A phenylalanine closes the chain of this target, a helicase sequence that may represent a single domain. It lies in a short tail, beside helices that present tyrosine, leucine and arginine side chains. The binder is a nanobody.

Target sequence: MSRPFARNRASDARQLARLIRTGTKRTLKAARALREICEAYGVHLPELRVRQGRITLGACRVDDAVRLARLLGAPSPGPDVPDADAVRDLLVQAFSAATGGGTLDVSVREKASDVVELGALDARAARRLIGALRF

Starting nanobody: ELQLVESGGGLVQAGGSLTVSCAASGFTLSNYNSGWSRQAPGKERELVAGITFPGTAGYADTVKGRFTISRDNAKNTLYLQMNSLKPEDTAMYYCARVERGLGALLLGAYWGQGTQVTVSG

Predicted complex (target, then binder):
Amino acid sequence: MSRPFARNRASDARQLARLIRTGTKRTLKAARALREICEAYGVHLPELRVRQGRITLGACRVDDAVRLARLLGAPSPGPDVPDADAVRDLLVQAFSAATGGGTLDVSVREKASDVVELGALDARAARRLIGALRF
Amino acid sequence: ELQLVESGGGLVQAGGSLTVSCAASGFTLSNYNSGWSRQAPGKERELVAGITFPGTAGYADTVKGRFTISRDNAKNTLYLQMNSLKPEDTAMYYCARVERGLGALLLGAYWGQGTQVTVSG
């Protein structure tokens, strides 16, 4: 603390902090909108939250993932109950089609066949998803 | 053959009511998201109302509270009840099967030929 920081370093730190605050506000706004849309459409994403500047969708039930995929335009998976692997593929394809080639890192837990992990989105990906869903 | 046929358009005085219908054939309407758009002369086509495959409705701000979208699954028919009509509602109204989310109703959707609604006064 005996020496002051260079003026250029202090200015850079302030500018970086400002950029971080702006990005955080955009991410929080997108997460709120996505939570509201999912709630309105009956898609239960209980683990949706903002972490480390991204929107973590978390895990959801297979039924909720199918509902989300169909809200994004996916065809009905048929009368049989689809397994989590089939639902992962359905949702990835529906997300990509609805967002113009966006990627969603959906994975399946080895010992939880009724649950899928939806991964995370940055604010831009979340806004594209919101735009696809929101009327 | 996949087909959407709109009907029920006409001339109505401002403040009046009108219901337009969309009969779907060649597919089950309730398996898809669907909705209504409209286009007034000299304007871009705009979203009016949509209904998701399980039946949740959404509305454009300009029609919220005045218009009601509904679906009769037994008749494979989509409806738009329009109340408190204004001259600004004058447009060709189009029914659509939505191939993506309701937010993309104007993109990549199957459309009918439309039905004209004209609001005078």

All structures and binding effects here are predictions from modelled interfaces, not measurements. Numbering runs sequentially along each chain and follows no antibody scheme.

At the start, the nanobody's CDR2 loop rests against target Tyr41, Arg67, Arg70 and Leu71, while CDR1 hydrogen-bonds to the backbone of the last two. CDR3 and framework Leu47 meet the end of the target, including its terminal Phe135. Each candidate makes one change to the parent sequence, the best nanobody so far.

## Candidate 1: position 103

Aspartate in place of Gly103 is predicted to impair binding severely. This CDR3 glycine makes backbone hydrogen bonds with target Ala132 and Arg134, whereas the variant has no reliable pose. So close an approach between backbones may leave no room for a side chain. Glycine stays.

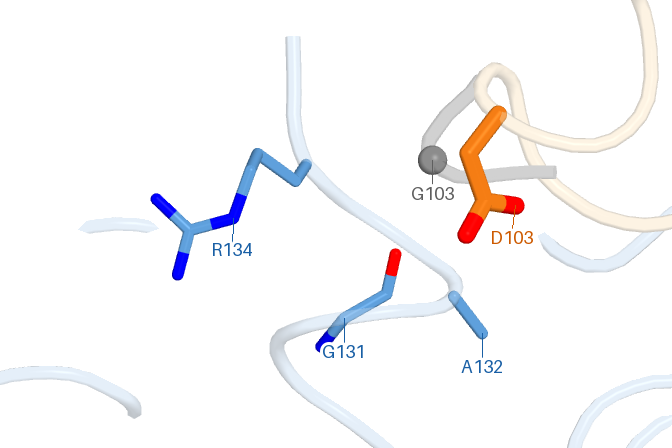
Aspartate (orange) in place of Gly103 (gray), with target Gly131, Ala132 and Arg134 in blue. Throughout, dashed lines are the polar contacts of just the one model drawn; only those that persist from model to model count as bonds in the text.

## Candidate 2: position 31

According to the models, serine in place of Asn31 appears neutral. The CDR1 asparagine only grazes target Arg70. Serine gains a backbone hydrogen bond to that residue without evident benefit, and the change is not kept.

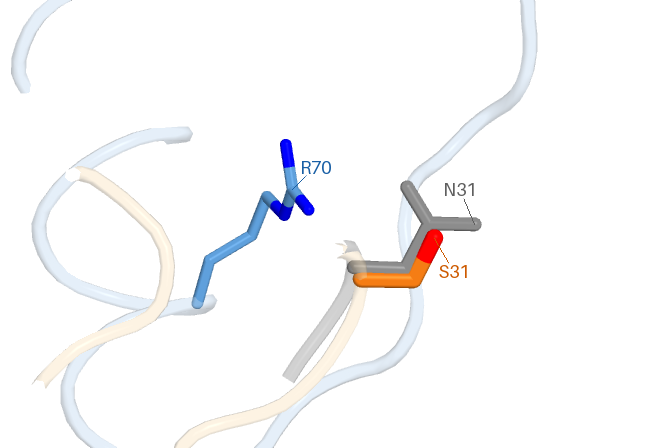
Serine in place of Asn31, beside target Arg70.

## Candidate 3: position 100

Once glycine is introduced in place of Arg100, the predicted interaction strengthens. The CDR3 arginine merely brushes target Leu71, Leu72, Gly73, Ala97 and Ala98. Glycine stays near the first three, and binder Leu105 now settles against target Phe135. Shedding a long side chain may let the loop seat itself better. Gly100 enters the parent sequence.

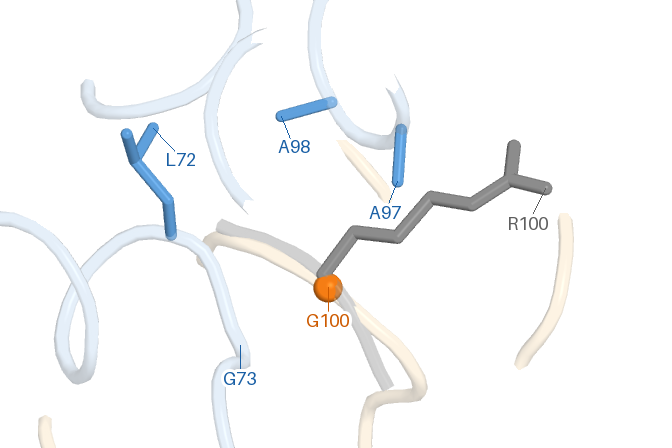
Glycine in place of Arg100, with target Leu72, Gly73, Ala97 and Ala98.

## Candidate 4: position 30

With threonine in place of Ser30, predicted affinity is neither gained nor lost. The CDR1 serine hardly reaches target Arg70, and threonine makes no lasting contact, which suggests a peripheral position. Serine is retained.

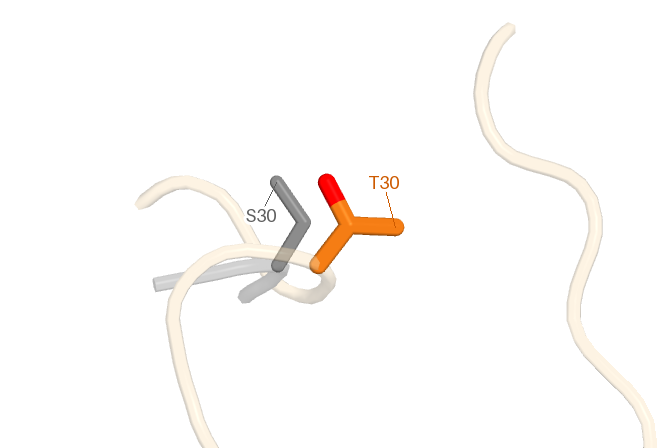
Threonine in place of Ser30, with no target residue near enough to be drawn.

## Candidate 5: position 56

Isoleucine in place of Thr56 appears to improve modelled binding. Both residues lie against target Tyr41 from CDR2. Isoleucine keeps threonine's branch at the beta carbon but trades the hydroxyl for more hydrocarbon, which plausibly suits the aromatic ring. Ile56 is carried forward.

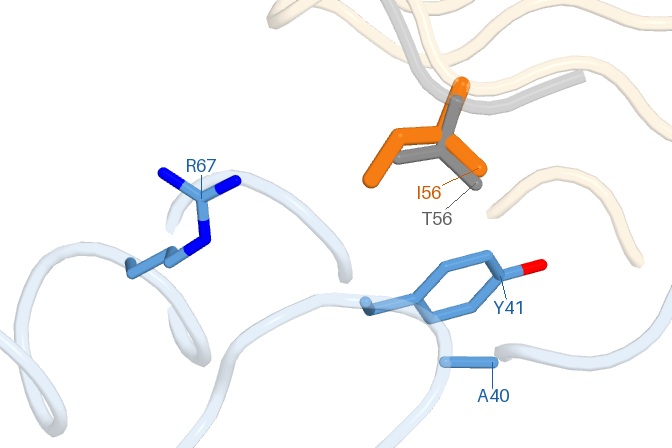
Isoleucine in place of Thr56, with target Ala40, Tyr41 and Arg67.

## Candidate 6: position 56

In the calculations, leucine in place of Ile56 greatly compromises binding. Leucine still meets target Tyr41, so the contacts alone do not explain the drop. Since threonine and isoleucine both branch nearer the backbone than leucine, shape may matter as well as hydrophobicity. Isoleucine stays.

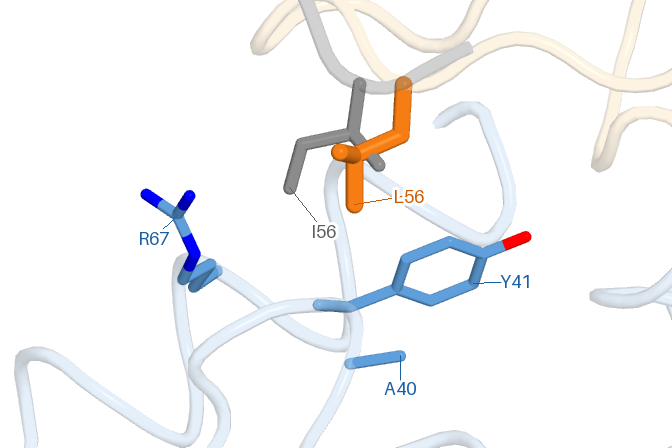
Leucine in place of Ile56, with target Ala40, Tyr41 and Arg67.

## Candidate 7: position 103

Once tyrosine stands in place of Gly103, the computed interaction weakens sharply. Glycine's backbone bonds to target Ala132 and Arg134 give way to an uncertain pose. An aromatic ring fares as poorly as an acid, suggesting a need for glycine's small size or flexibility. The change is discarded.

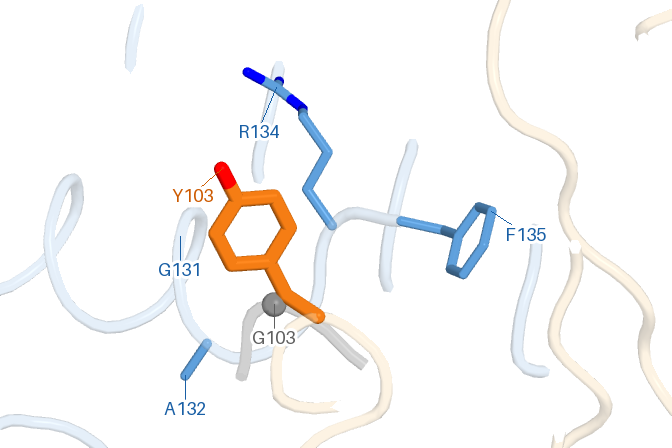
Tyrosine in place of Gly103, with target Gly131, Ala132, Arg134 and Phe135.

## Candidate 8: position 100

As a result of leucine in place of Gly100, much predicted affinity is lost. Glycine skims target Leu71, Leu72 and Gly73, while leucine presses against target Ala97. That contact may come at the expense of the loop's preferred shape. Glycine remains.

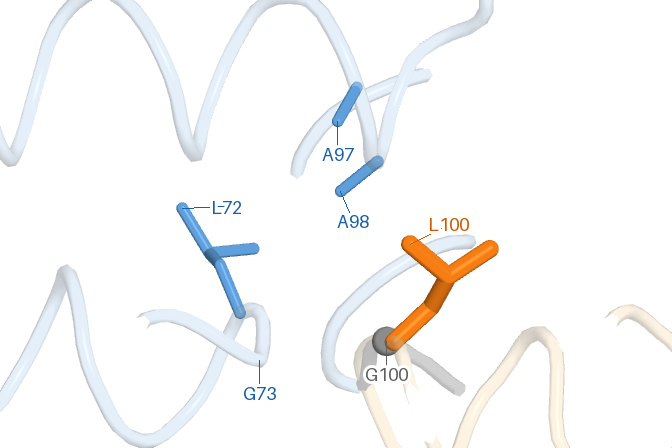
Leucine in place of Gly100, with target Leu72, Gly73, Ala97 and Ala98.

## Candidate 9: position 58

Tyrosine in place of Gly58 appears to have no real effect on modelled binding. The CDR2 glycine scarcely reaches target Phe135, while tyrosine lies against both Arg134 and Phe135. However, binder Gly103 loses its backbone bond to target Arg134, and binder Leu105 loses its packing against Phe135. The gains and losses may cancel, and tyrosine is not adopted.

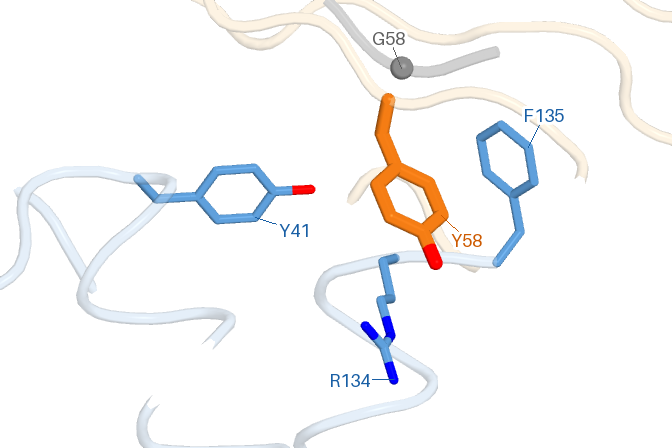
Tyrosine in place of Gly58, with target Tyr41, Arg134 and Phe135.

## Candidate 10: position 100

According to the models, tyrosine in place of Gly100 badly compromises binding. Where glycine sits lightly beside target residues 71 to 73, tyrosine yields no dependable pose. Arginine, leucine and tyrosine all trail glycine, consistent with a loop that needs space or flexibility here. The parent sequence stands.

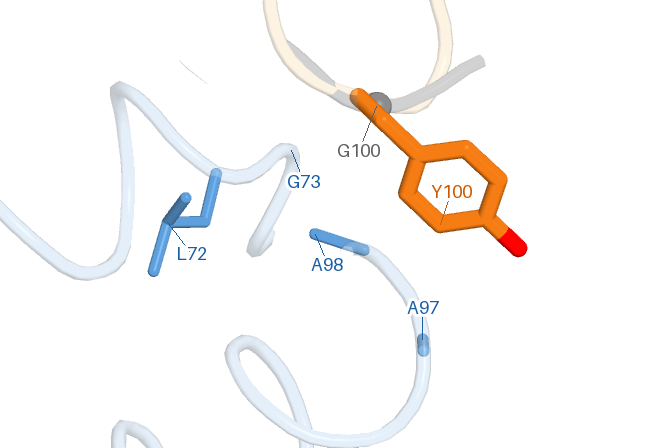
Tyrosine in place of Gly100, with target Leu72, Gly73, Ala97 and Ala98.

## Candidate 11: position 105

Once tyrosine is introduced in place of Leu105, the predicted interaction weakens greatly. The CDR3 leucine nestles against target Phe135, but tyrosine only grazes it. The larger, rigid ring probably cannot fit where leucine does, and leucine is kept.

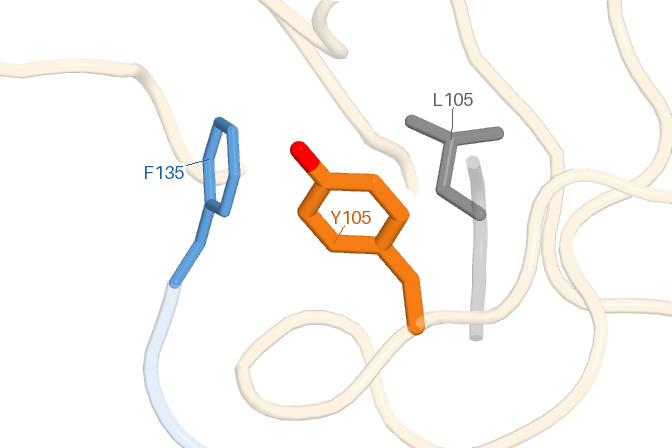
Tyrosine in place of Leu105 near target Phe135, with the old binder laid onto the new pose.

## Candidate 12: position 52

With valine in place of Thr52, computed affinity falls steeply. The CDR2 threonine contacts target Tyr41 and Leu71, and the valine variant cannot be placed with confidence. The two side chains are nearly the same shape, so the hydroxyl may matter, although the contacts reveal no hydrogen-bond partner for it on the target. Threonine stays.

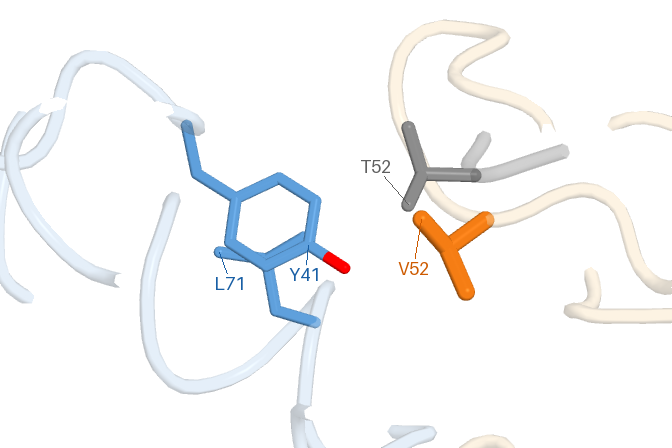
Valine in place of Thr52, with target Tyr41 and Leu71.

## Candidate 13: position 58

Arginine in place of Gly58 is predicted to improve binding. Glycine's faint contact with target Phe135 becomes packing against target Ile37, Tyr41, Arg134 and Phe135. Unlike tyrosine, the long, flexible side chain spans helix and tail, which may outweigh repulsion from the nearby positive charge of target Arg134. Arg58 joins the parent sequence.

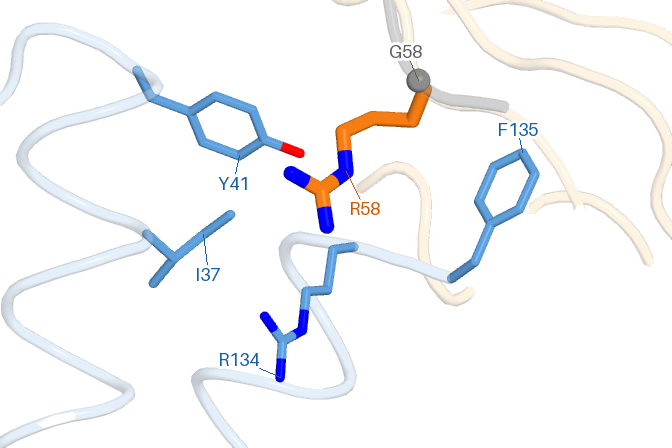
Arginine in place of Gly58, with target Ile37, Tyr41, Arg134 and Phe135.

## Candidate 14: position 31

In the calculations, aspartate in place of Asn31 appears neutral. A glancing contact with target Arg70 becomes a salt bridge. As with serine, the new polar bond may only repay the cost of displacing water. Asparagine is retained.

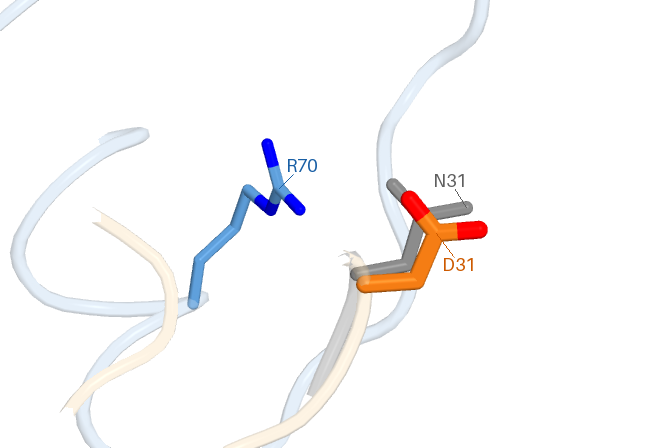
Aspartate in place of Asn31, beside target Arg70.

## Candidate 15: position 102

Once glutamine stands in place of Leu102, the modelled interaction weakens drastically. The CDR3 leucine pairs its backbone with target Ala132 and leans on target Arg134 and Phe135. Glutamine gives no trustworthy pose, perhaps because a polar amide is a poor substitute in that packing. Leucine remains.

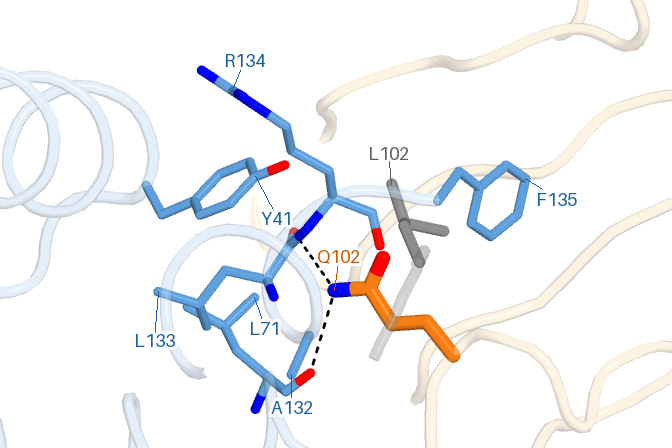
Glutamine in place of Leu102, with target Tyr41, Leu71 and Ala132 through Phe135.

## Candidate 16: position 54

With aspartate in place of Pro54, predicted affinity is about unchanged. The CDR2 proline rests on target Arg67 and Leu71, while aspartate forms a salt bridge with Arg67. Meanwhile, binder Arg58 loses its packing against target Arg134, and binder Gly101 loses its backbone bond to target Leu72. These losses may offset the bridge, and proline stays.

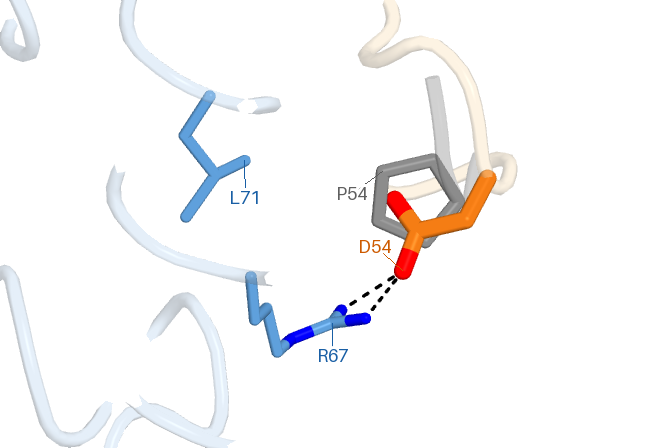
Aspartate in place of Pro54, with target Arg67 and Leu71.

## Candidate 17: position 52

Valine in place of Thr52, now in a parent sequence containing Arg58, is predicted to impair binding severely. Threonine's packing against target Tyr41 and Leu71 again gives way to an unreliable pose, so the added contacts of binder Arg58 apparently cannot compensate. Threonine is kept.

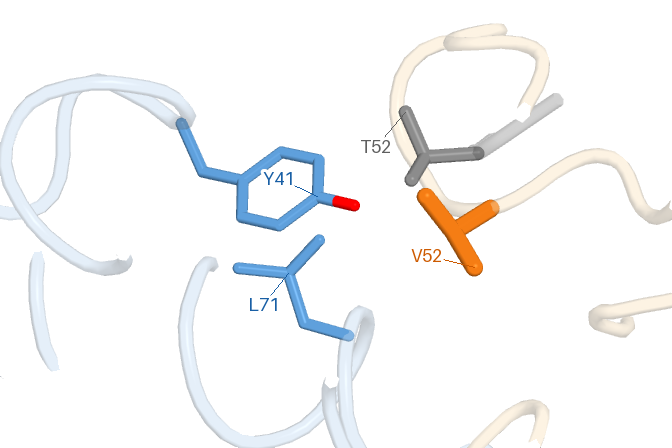
Valine in place of Thr52, beside target Tyr41 and Leu71.

## The resulting design

The best design has isoleucine in place of Thr56, arginine in place of Gly58 and glycine in place of Arg100. Its interface is modelled with confidence, and it is predicted to bind far better than the starting nanobody.

Final nanobody: ELQLVESGGGLVQAGGSLTVSCAASGFTLSNYNSGWSRQAPGKERELVAGITFPGIARYADTVKGRFTISRDNAKNTLYLQMNSLKPEDTAMYYCARVEGGLGALLLGAYWGQGTQVTVSG

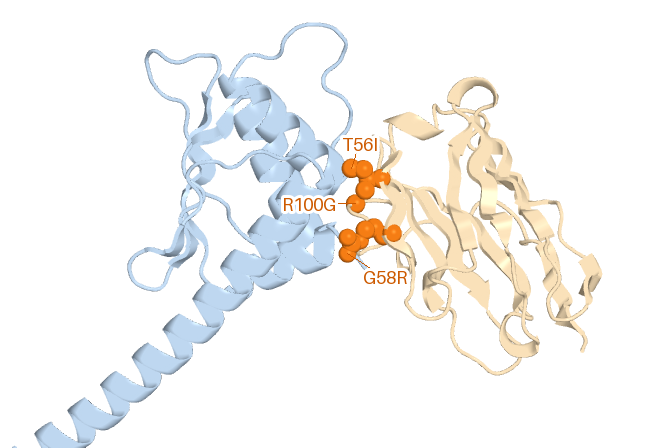
The whole final complex, with the target pale blue, the binder pale orange and the side chains that differ from the start as orange spheres.

The predictions favor a binder that covers both the target's helices and its tail. On the helices, binder Thr52, Phe53, Pro54 and Ile56 cover target Tyr41, Arg67, Arg70 and Leu71, while binder Asn33 bonds to the Leu71 backbone. The preferred side chains are a small, hydroxyl-bearing threonine at 52, a beta-branched hydrophobe at 56 and a long arginine at 58 that reaches from helix to tail.

At the tail, binder Leu47 and Leu102 meet target Phe135, and the CDR3 backbone bonds to target Ala132 as well as to Leu72. In this loop the models favor leucine at 102 and 105 and glycine at 100 and 103. They disfavor larger residues at those glycines, valine at 52, leucine at 56, glutamine at 102 and tyrosine at 105. New salt bridges to target Arg67 or Arg70 bring no predicted gain, so close fit appears to count for more here than matching charges.